The target is a DUF3592 domain-containing protein from an Acidobacteriota bacterium.

Target sequence: MQKSFFRRLVDKILRRNSEDEYRKWLLRYGRVVEGRVIDADDESLNTTTIYYCYHISNVRYESSQLLTPEQGLHRAKYFPGAAVSVRFDPRYPGRAVVE

Starting nanobody, numbered sequentially along its chain: QVQLVESGGGLVQAGGSLRLSCAASGATSSPRMMTWFRQAPGKEREFVAAVDWSSGSTTYLPSVKGRFTISRDNAKNTVYLQMSSLKPEDTAVYYCGGVWPRSGRQRWTPDYWGQGTQVTVSS

Backbone model:
Amino acid sequence: MQKSFFRRLVDKILRRNSEDEYRKWLLRYGRVVEGRVIDADDESLNTTTIYYCYHISNVRYESSQLLTPEQGLHRAKYFPGAAVSVRFDPRYPGRAVVE
Amino acid sequence: QVQLVESGGGLVQAGGSLRLSCAASGATSSPRMMTWFRQAPGKEREFVAAVDWSSGSTTYLPSVKGRFTISRDNAKNTVYLQMSSLKPEDTAVYYCGGVWPRSGRQRWTPDYWGQGTQVTVSS
């Protein structure tokens, strides 16, 4: 019983670490394009998801991102309609993060 | 229940300045965020600026950054837009919007909008 819960917790932590490393890679090596915030909402206490779009070669991409704690300190930056800097993977342009 | 009233619009020559005000009345709490949007004839409504009420953090449409300043007066639930170096392309109806806190899931789309104030910049 406790081992099943513990294993689920460990798996979640490992997945989060991998996502954090991919975000770091995109921020350093990804190509940059200007995007726009479509919408944002708080799903729970201190949990904000933003929805955004960007265009690459006339193709529209839409994605979402949970704000990091540091991004949450500057929430006005992500107000719906605001311009944002988007870093994307040129081999998989739908894989992106917002700065 | 909350009413937003804009003022300060008008006709101004290019290079001039205007200060827009938006006062909130009927509110039992401070807003979470306040914003300015604008809409020019034949165009979609466009984000201009926003301020986070608690922190004072701001953001701007890139084309107005450095020329427009959003600010707030916490005591009066009032937001301002100081516009400088105005250009004919800034001509639009300017709308104030506000997001108020509520329990549960909170969208950042403004709950309340003012009726707008016309800004006309002549060349």

All structures and binding outcomes described here are computed predictions, with no experimental measurement behind them.

The first trial, T35Y/P110Y, makes predicted binding much weaker than in the starting design, which remains the baseline. T35 in CDR1 and P110 in CDR3 both rest against target F79, whereas the double mutant cannot be placed reliably on the target. Two tyrosines probably overfill the space around this aromatic ring, although either alone might be responsible.

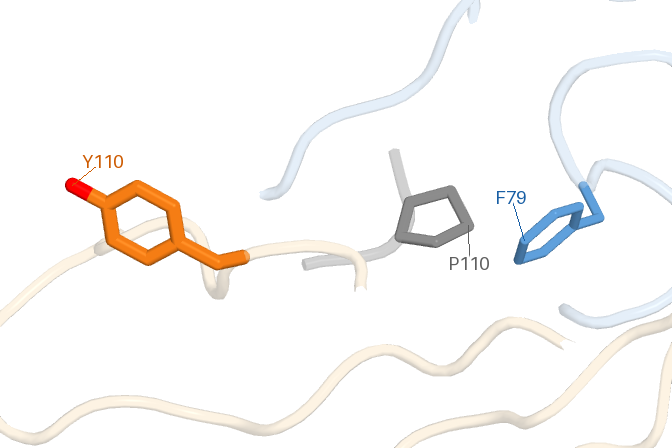
P110Y beside target F79, with the variant overlaid on the earlier pose, the old side chain in gray, the new one in orange and the target in blue. These views use one predicted model apiece and draw its polar contacts as dashes; some don't hold up in repeat predictions, and the text doesn't count them.

T35V/S57G gives stronger predicted binding and becomes the baseline. Valine keeps the contact with target F79 while exchanging threonine's hydroxyl for a methyl group, which plausibly suits a nonpolar ring without adding much bulk. In CDR2, S57 grazes target H74 and A76, and glycine grazes only A76. Framework residue F37 also loses its contact with target F79. The gain cannot be assigned to either mutation alone.

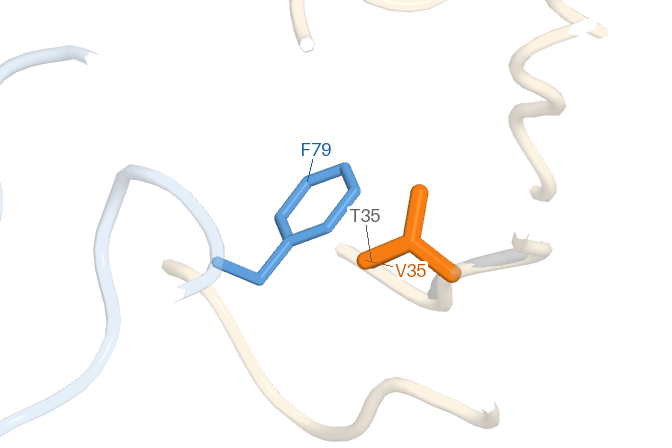
The binder's T35V mutation next to target F79.

With S54D/G104D, predicted binding is weaker, and the pair is discarded. Position 54 in CDR2 only brushes target R75, as either serine or aspartate. G104 in CDR3 lies at the edge of target D42 and E43, and its replacement makes no lasting contact. These small changes explain little, but the acidic target residues may repel the added negative charge.

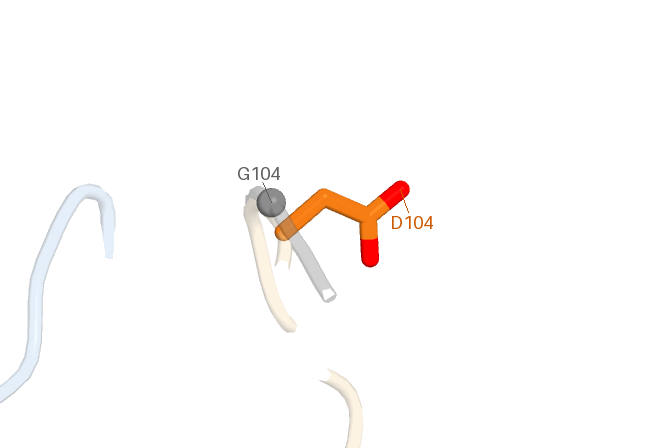
G104D in the binder, with no target residue near enough to be drawn.

G57N/R107L weakens predicted binding sharply and is not retained. N57 gains hydrogen bonds to target H74 and the backbone of target L73. In CDR3, however, the salt bridge from R107 to target D39 gives way to leucine lying against target D41. A nonpolar side chain is a poor partner for this acidic strand, so the lost charge pair may outweigh the new bonds, though replacing the glycine could carry its own cost.

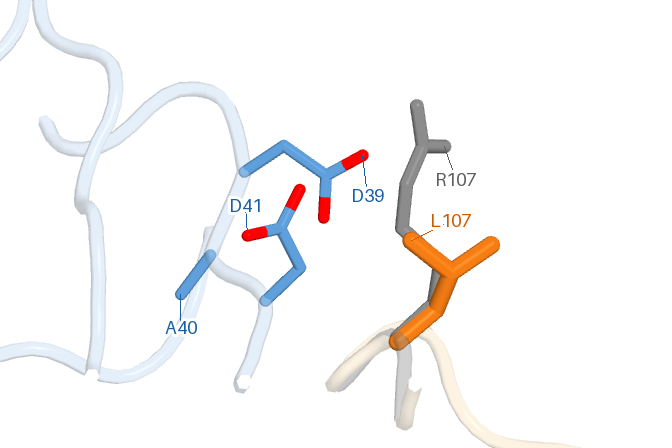
R107L alongside target D39, A40 and D41.

R32Y/Q106R strengthens predicted binding, and both mutations pass into the baseline. R32 in CDR1 forms a salt bridge with target D42 but sits close to the like charge of target R75. Tyrosine hydrogen-bonds to both and also rests against that arginine. In CDR3, R106 preserves glutamine's backbone hydrogen bond with target D42 and adds a salt bridge to it. Together the mutations appear to relieve a repulsion while supplying the aspartate with a new positive partner.

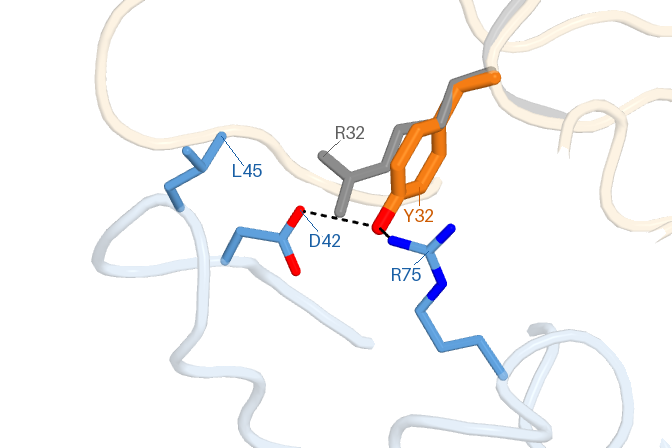
R32Y among target D42, L45 and R75.

For G57D/P110V, predicted binding is much weaker, so the baseline stands. D57 lies against target H74 and hydrogen-bonds to it, while V110 still touches target F79 as proline does. The contacts do not account for the loss. One possibility is that glycine's flexibility or proline's rigidity helps to shape the binder's loops.

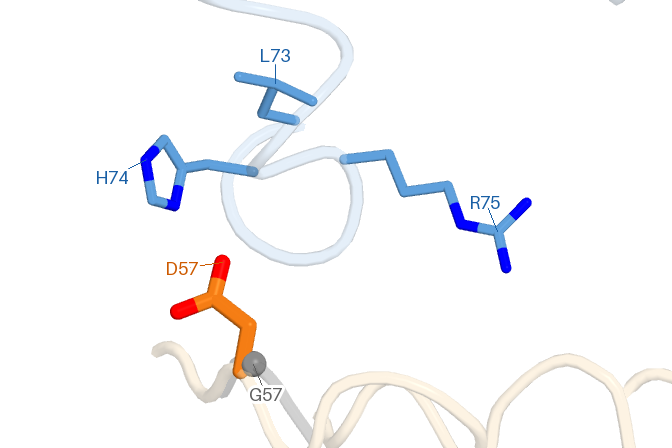
G57D near target L73, H74 and R75.

G57Q/P110L, at the same positions, also leaves predicted binding far below the baseline. G57 lightly touches target A76 and P110 meets target F79, but the variant yields no dependable arrangement for comparison. The result is consistent with a need for glycine, proline or both, without separating them.

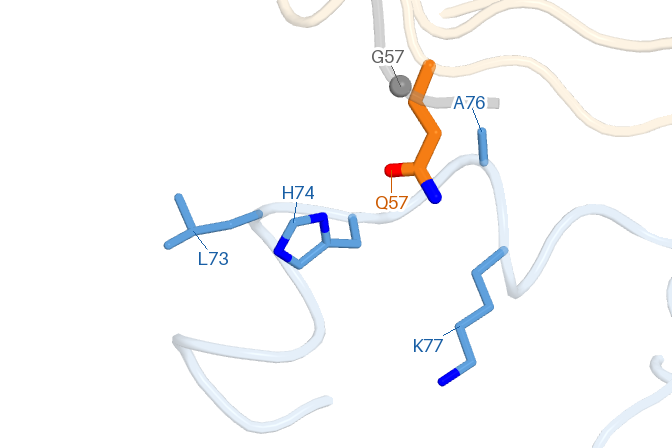
G57Q with target L73, H74, A76 and K77.

The CDR2 pair A50L/T58G greatly weakens predicted binding and is dropped. In the baseline, A50 sits against target F79 and T58 skims target A76; the mutant's position on the target is uncertain. Leucine may crowd the phenylalanine, and an additional glycine may loosen CDR2.

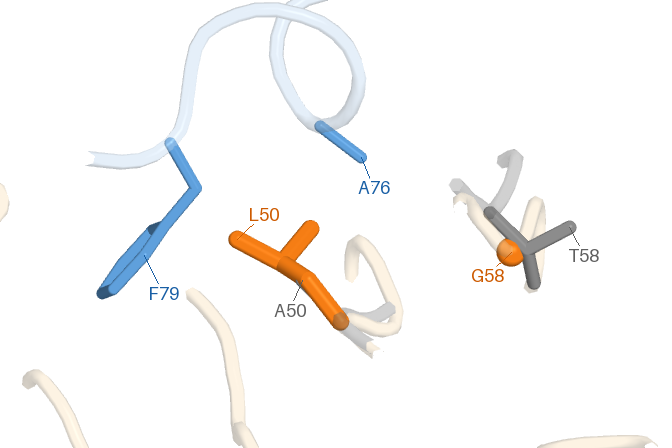
A50L/T58G superimposed on the earlier pose, with target A76 and F79.

After R105I/R106K in CDR3, predicted binding is weaker, and both arginines stay. Isoleucine retains R105's contact with target E43 but cannot reproduce its salt bridge to target D41. Lysine keeps the backbone hydrogen bond to target D42 yet loses the salt bridge, despite being positive. The missing charge pairs are the likely cause, and arginine's reach or geometry may matter at position 106.

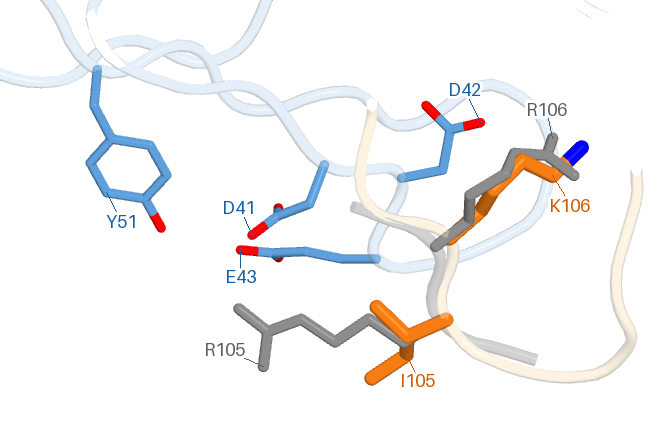
R105I/R106K with target D41, D42, E43 and Y51.

Y32Q/T58I produces much weaker predicted binding and is set aside. Glutamine makes no persistent contact, giving up tyrosine's hydrogen bonds to target D42 and R75 and its packing against the latter. Binder position 58 remains marginally in touch with target A76. The contacts point toward the loss of tyrosine, although an effect of isoleucine cannot be excluded.

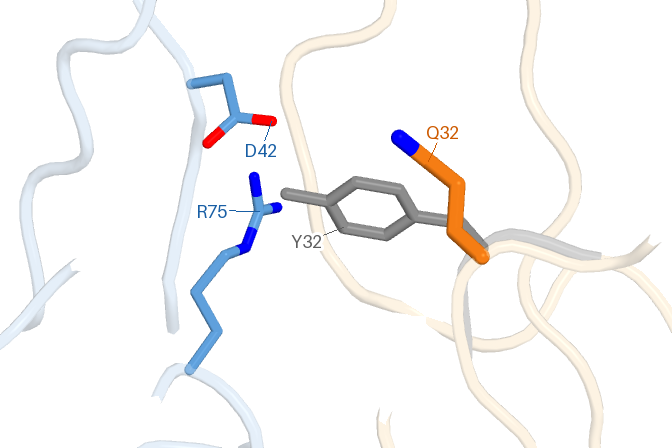
Y32Q shown with target D42 and R75.

R106S/R107G lowers predicted binding steeply, leaving the baseline unchanged. It removes the side chains that form salt bridges with target D42 and D39, and no trustworthy complex emerges. Reduced attraction to the acidic strand is a reasonable explanation, perhaps compounded by a more flexible CDR3.

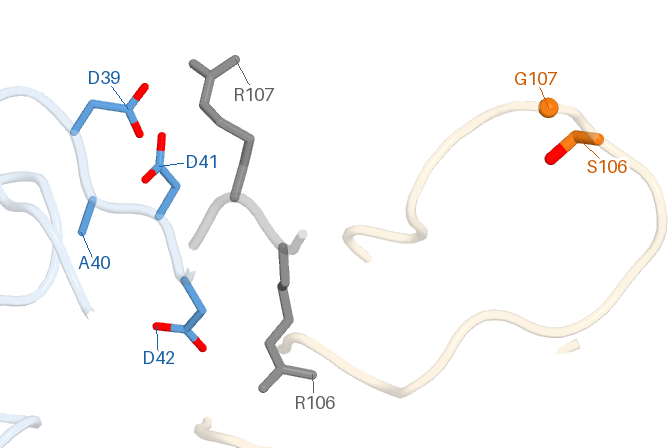
R106S/R107G laid over the earlier pose, beside target D39 through D42.

With Y32E/R105Q, predicted binding is again much weaker, and neither mutation is kept. The variant has no reliable placement, so only the old contacts offer guidance. Glutamate could pair with target R75, but it would also face the negative target D42, while glutamine cannot maintain the salt bridge to target D41.

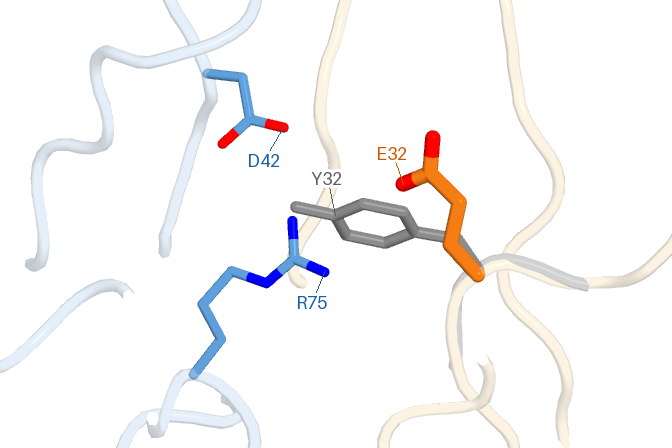
Y32E overlaid on the earlier pose, near target D42 and R75.

Y32K/R105E gives far weaker predicted binding than the baseline and is rejected. K32 forms a salt bridge with target D42 but brings positive charge against target R75. E105 has no stable contact, losing those with target D41 and E43. Unfavorable charge at both sites probably outweighs the new bridge and some added packing of binder R106 against target D42.

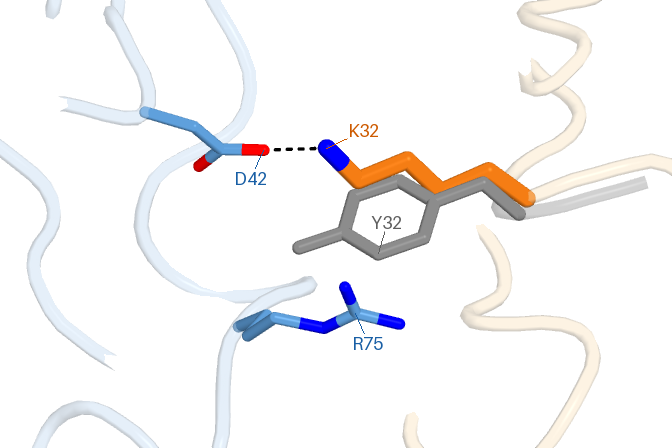
Y32K next to target D42 and R75.

Y32R/V35T restores two starting residues and makes predicted binding much weaker, so the baseline holds. Arginine recovers its salt bridge with target D42 and, like lysine, lies against the similarly charged target R75. Threonine still meets target F79. Because binder G57 and R106 remain in place, this trial supports the value of Y32 and V35 as a pair, without apportioning it.

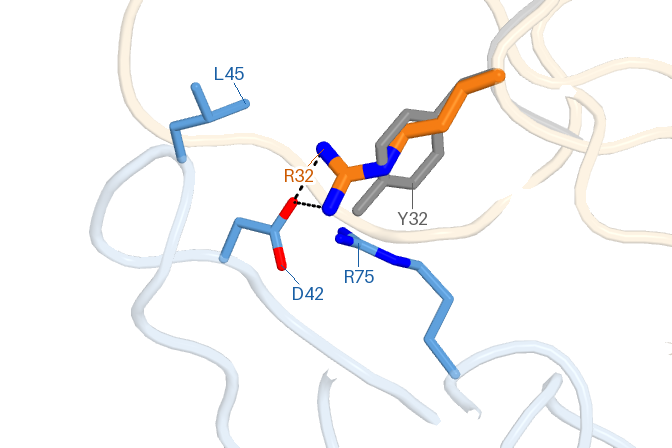
Y32R with target D42, L45 and R75.

A50V/W108G causes a large fall in predicted binding and is not carried forward. In the baseline, W108 in CDR3 lies against target A40, D42, T48, R75, Y78, F79 and P80, with hydrogen bonds to target D42 and the A40 backbone. No credible binding arrangement is found for the mutant. Removing the indole probably takes away a central anchor, though valine at position 50 may also crowd target F79.

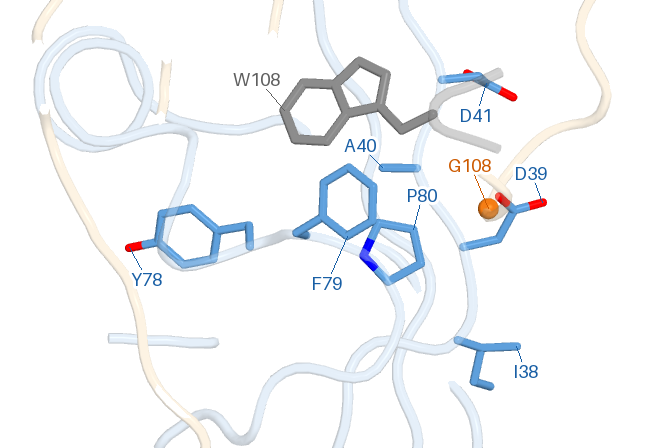
W108G superimposed on the earlier pose, with target I38 through D41 and Y78 through P80.

D52T/T58I in CDR2 makes predicted binding much weaker and is also discarded. D52 forms a salt bridge with target R75, whereas threonine simply rests against target R75 and A76. I58 still only grazes target A76. Binder G56 gains backbone hydrogen bonds with target L73, R75 and A76, suggesting a shift of the loop that fails to compensate for the lost charge pair or any cost of isoleucine.

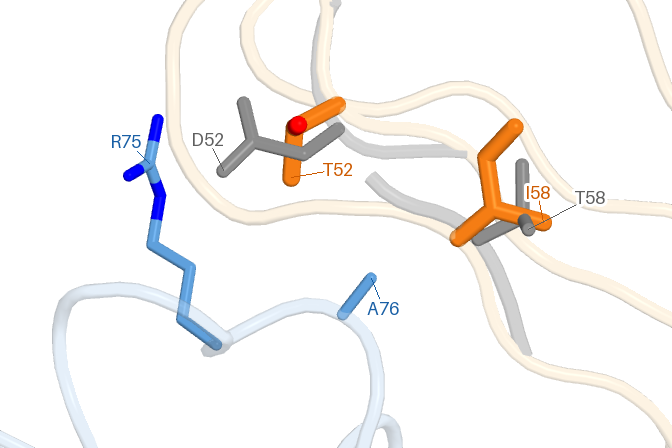
D52T/T58I beside target R75 and A76.

The best design overall carries R32Y/T35V/S57G/Q106R. Its predicted binding is much stronger than that of the starting nanobody, and its interface is modelled with moderate confidence.

Final sequence: QVQLVESGGGLVQAGGSLRLSCAASGATSSPYMMVWFRQAPGKEREFVAAVDWSSGGTTYLPSVKGRFTISRDNAKNTVYLQMSSLKPEDTAVYYCGGVWPRSGRRRWTPDYWGQGTQVTVSS

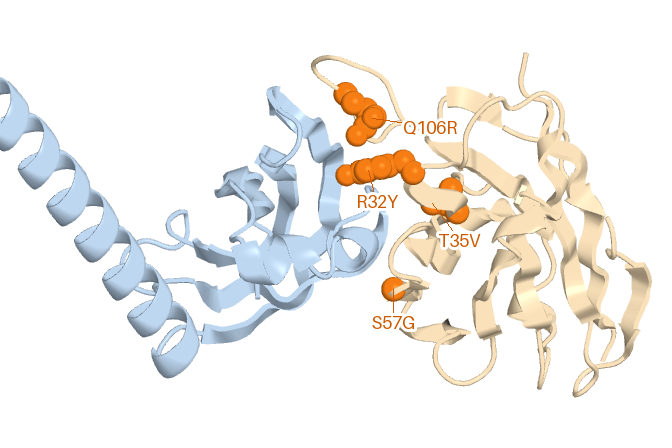
The whole final complex, with the target in pale blue, the binder in pale orange and the side chains that differ from the start as orange spheres.

Against this target, the predictions favor a binder that surrounds target F79 with a close-fitting nonpolar surface. Binder M33, V35, F47, A50, V99 and P110 provide it, together with the broad ring of W108, while T59 and P62 extend the contact to target A76, K77 and A83. Compact residues appear to suit binder positions 35, 50 and 110, and glycine position 57, although each was tested only alongside another mutation.

Along the target's acidic strand, the predictions favor binder arginines at 105, 106 and 107, paired respectively with target D41, D42 and D39. Target R75 is matched by an aspartate at binder position 52 and a neutral tyrosine at 32 that bridges it to target D42. The predictions argue against bulky substitutions around target F79, a charge at binder position 32, acidic residues in CDR3 near the acidic strand, and the loss of W108. They also disfavor trading established salt bridges for new hydrogen bonds from CDR2.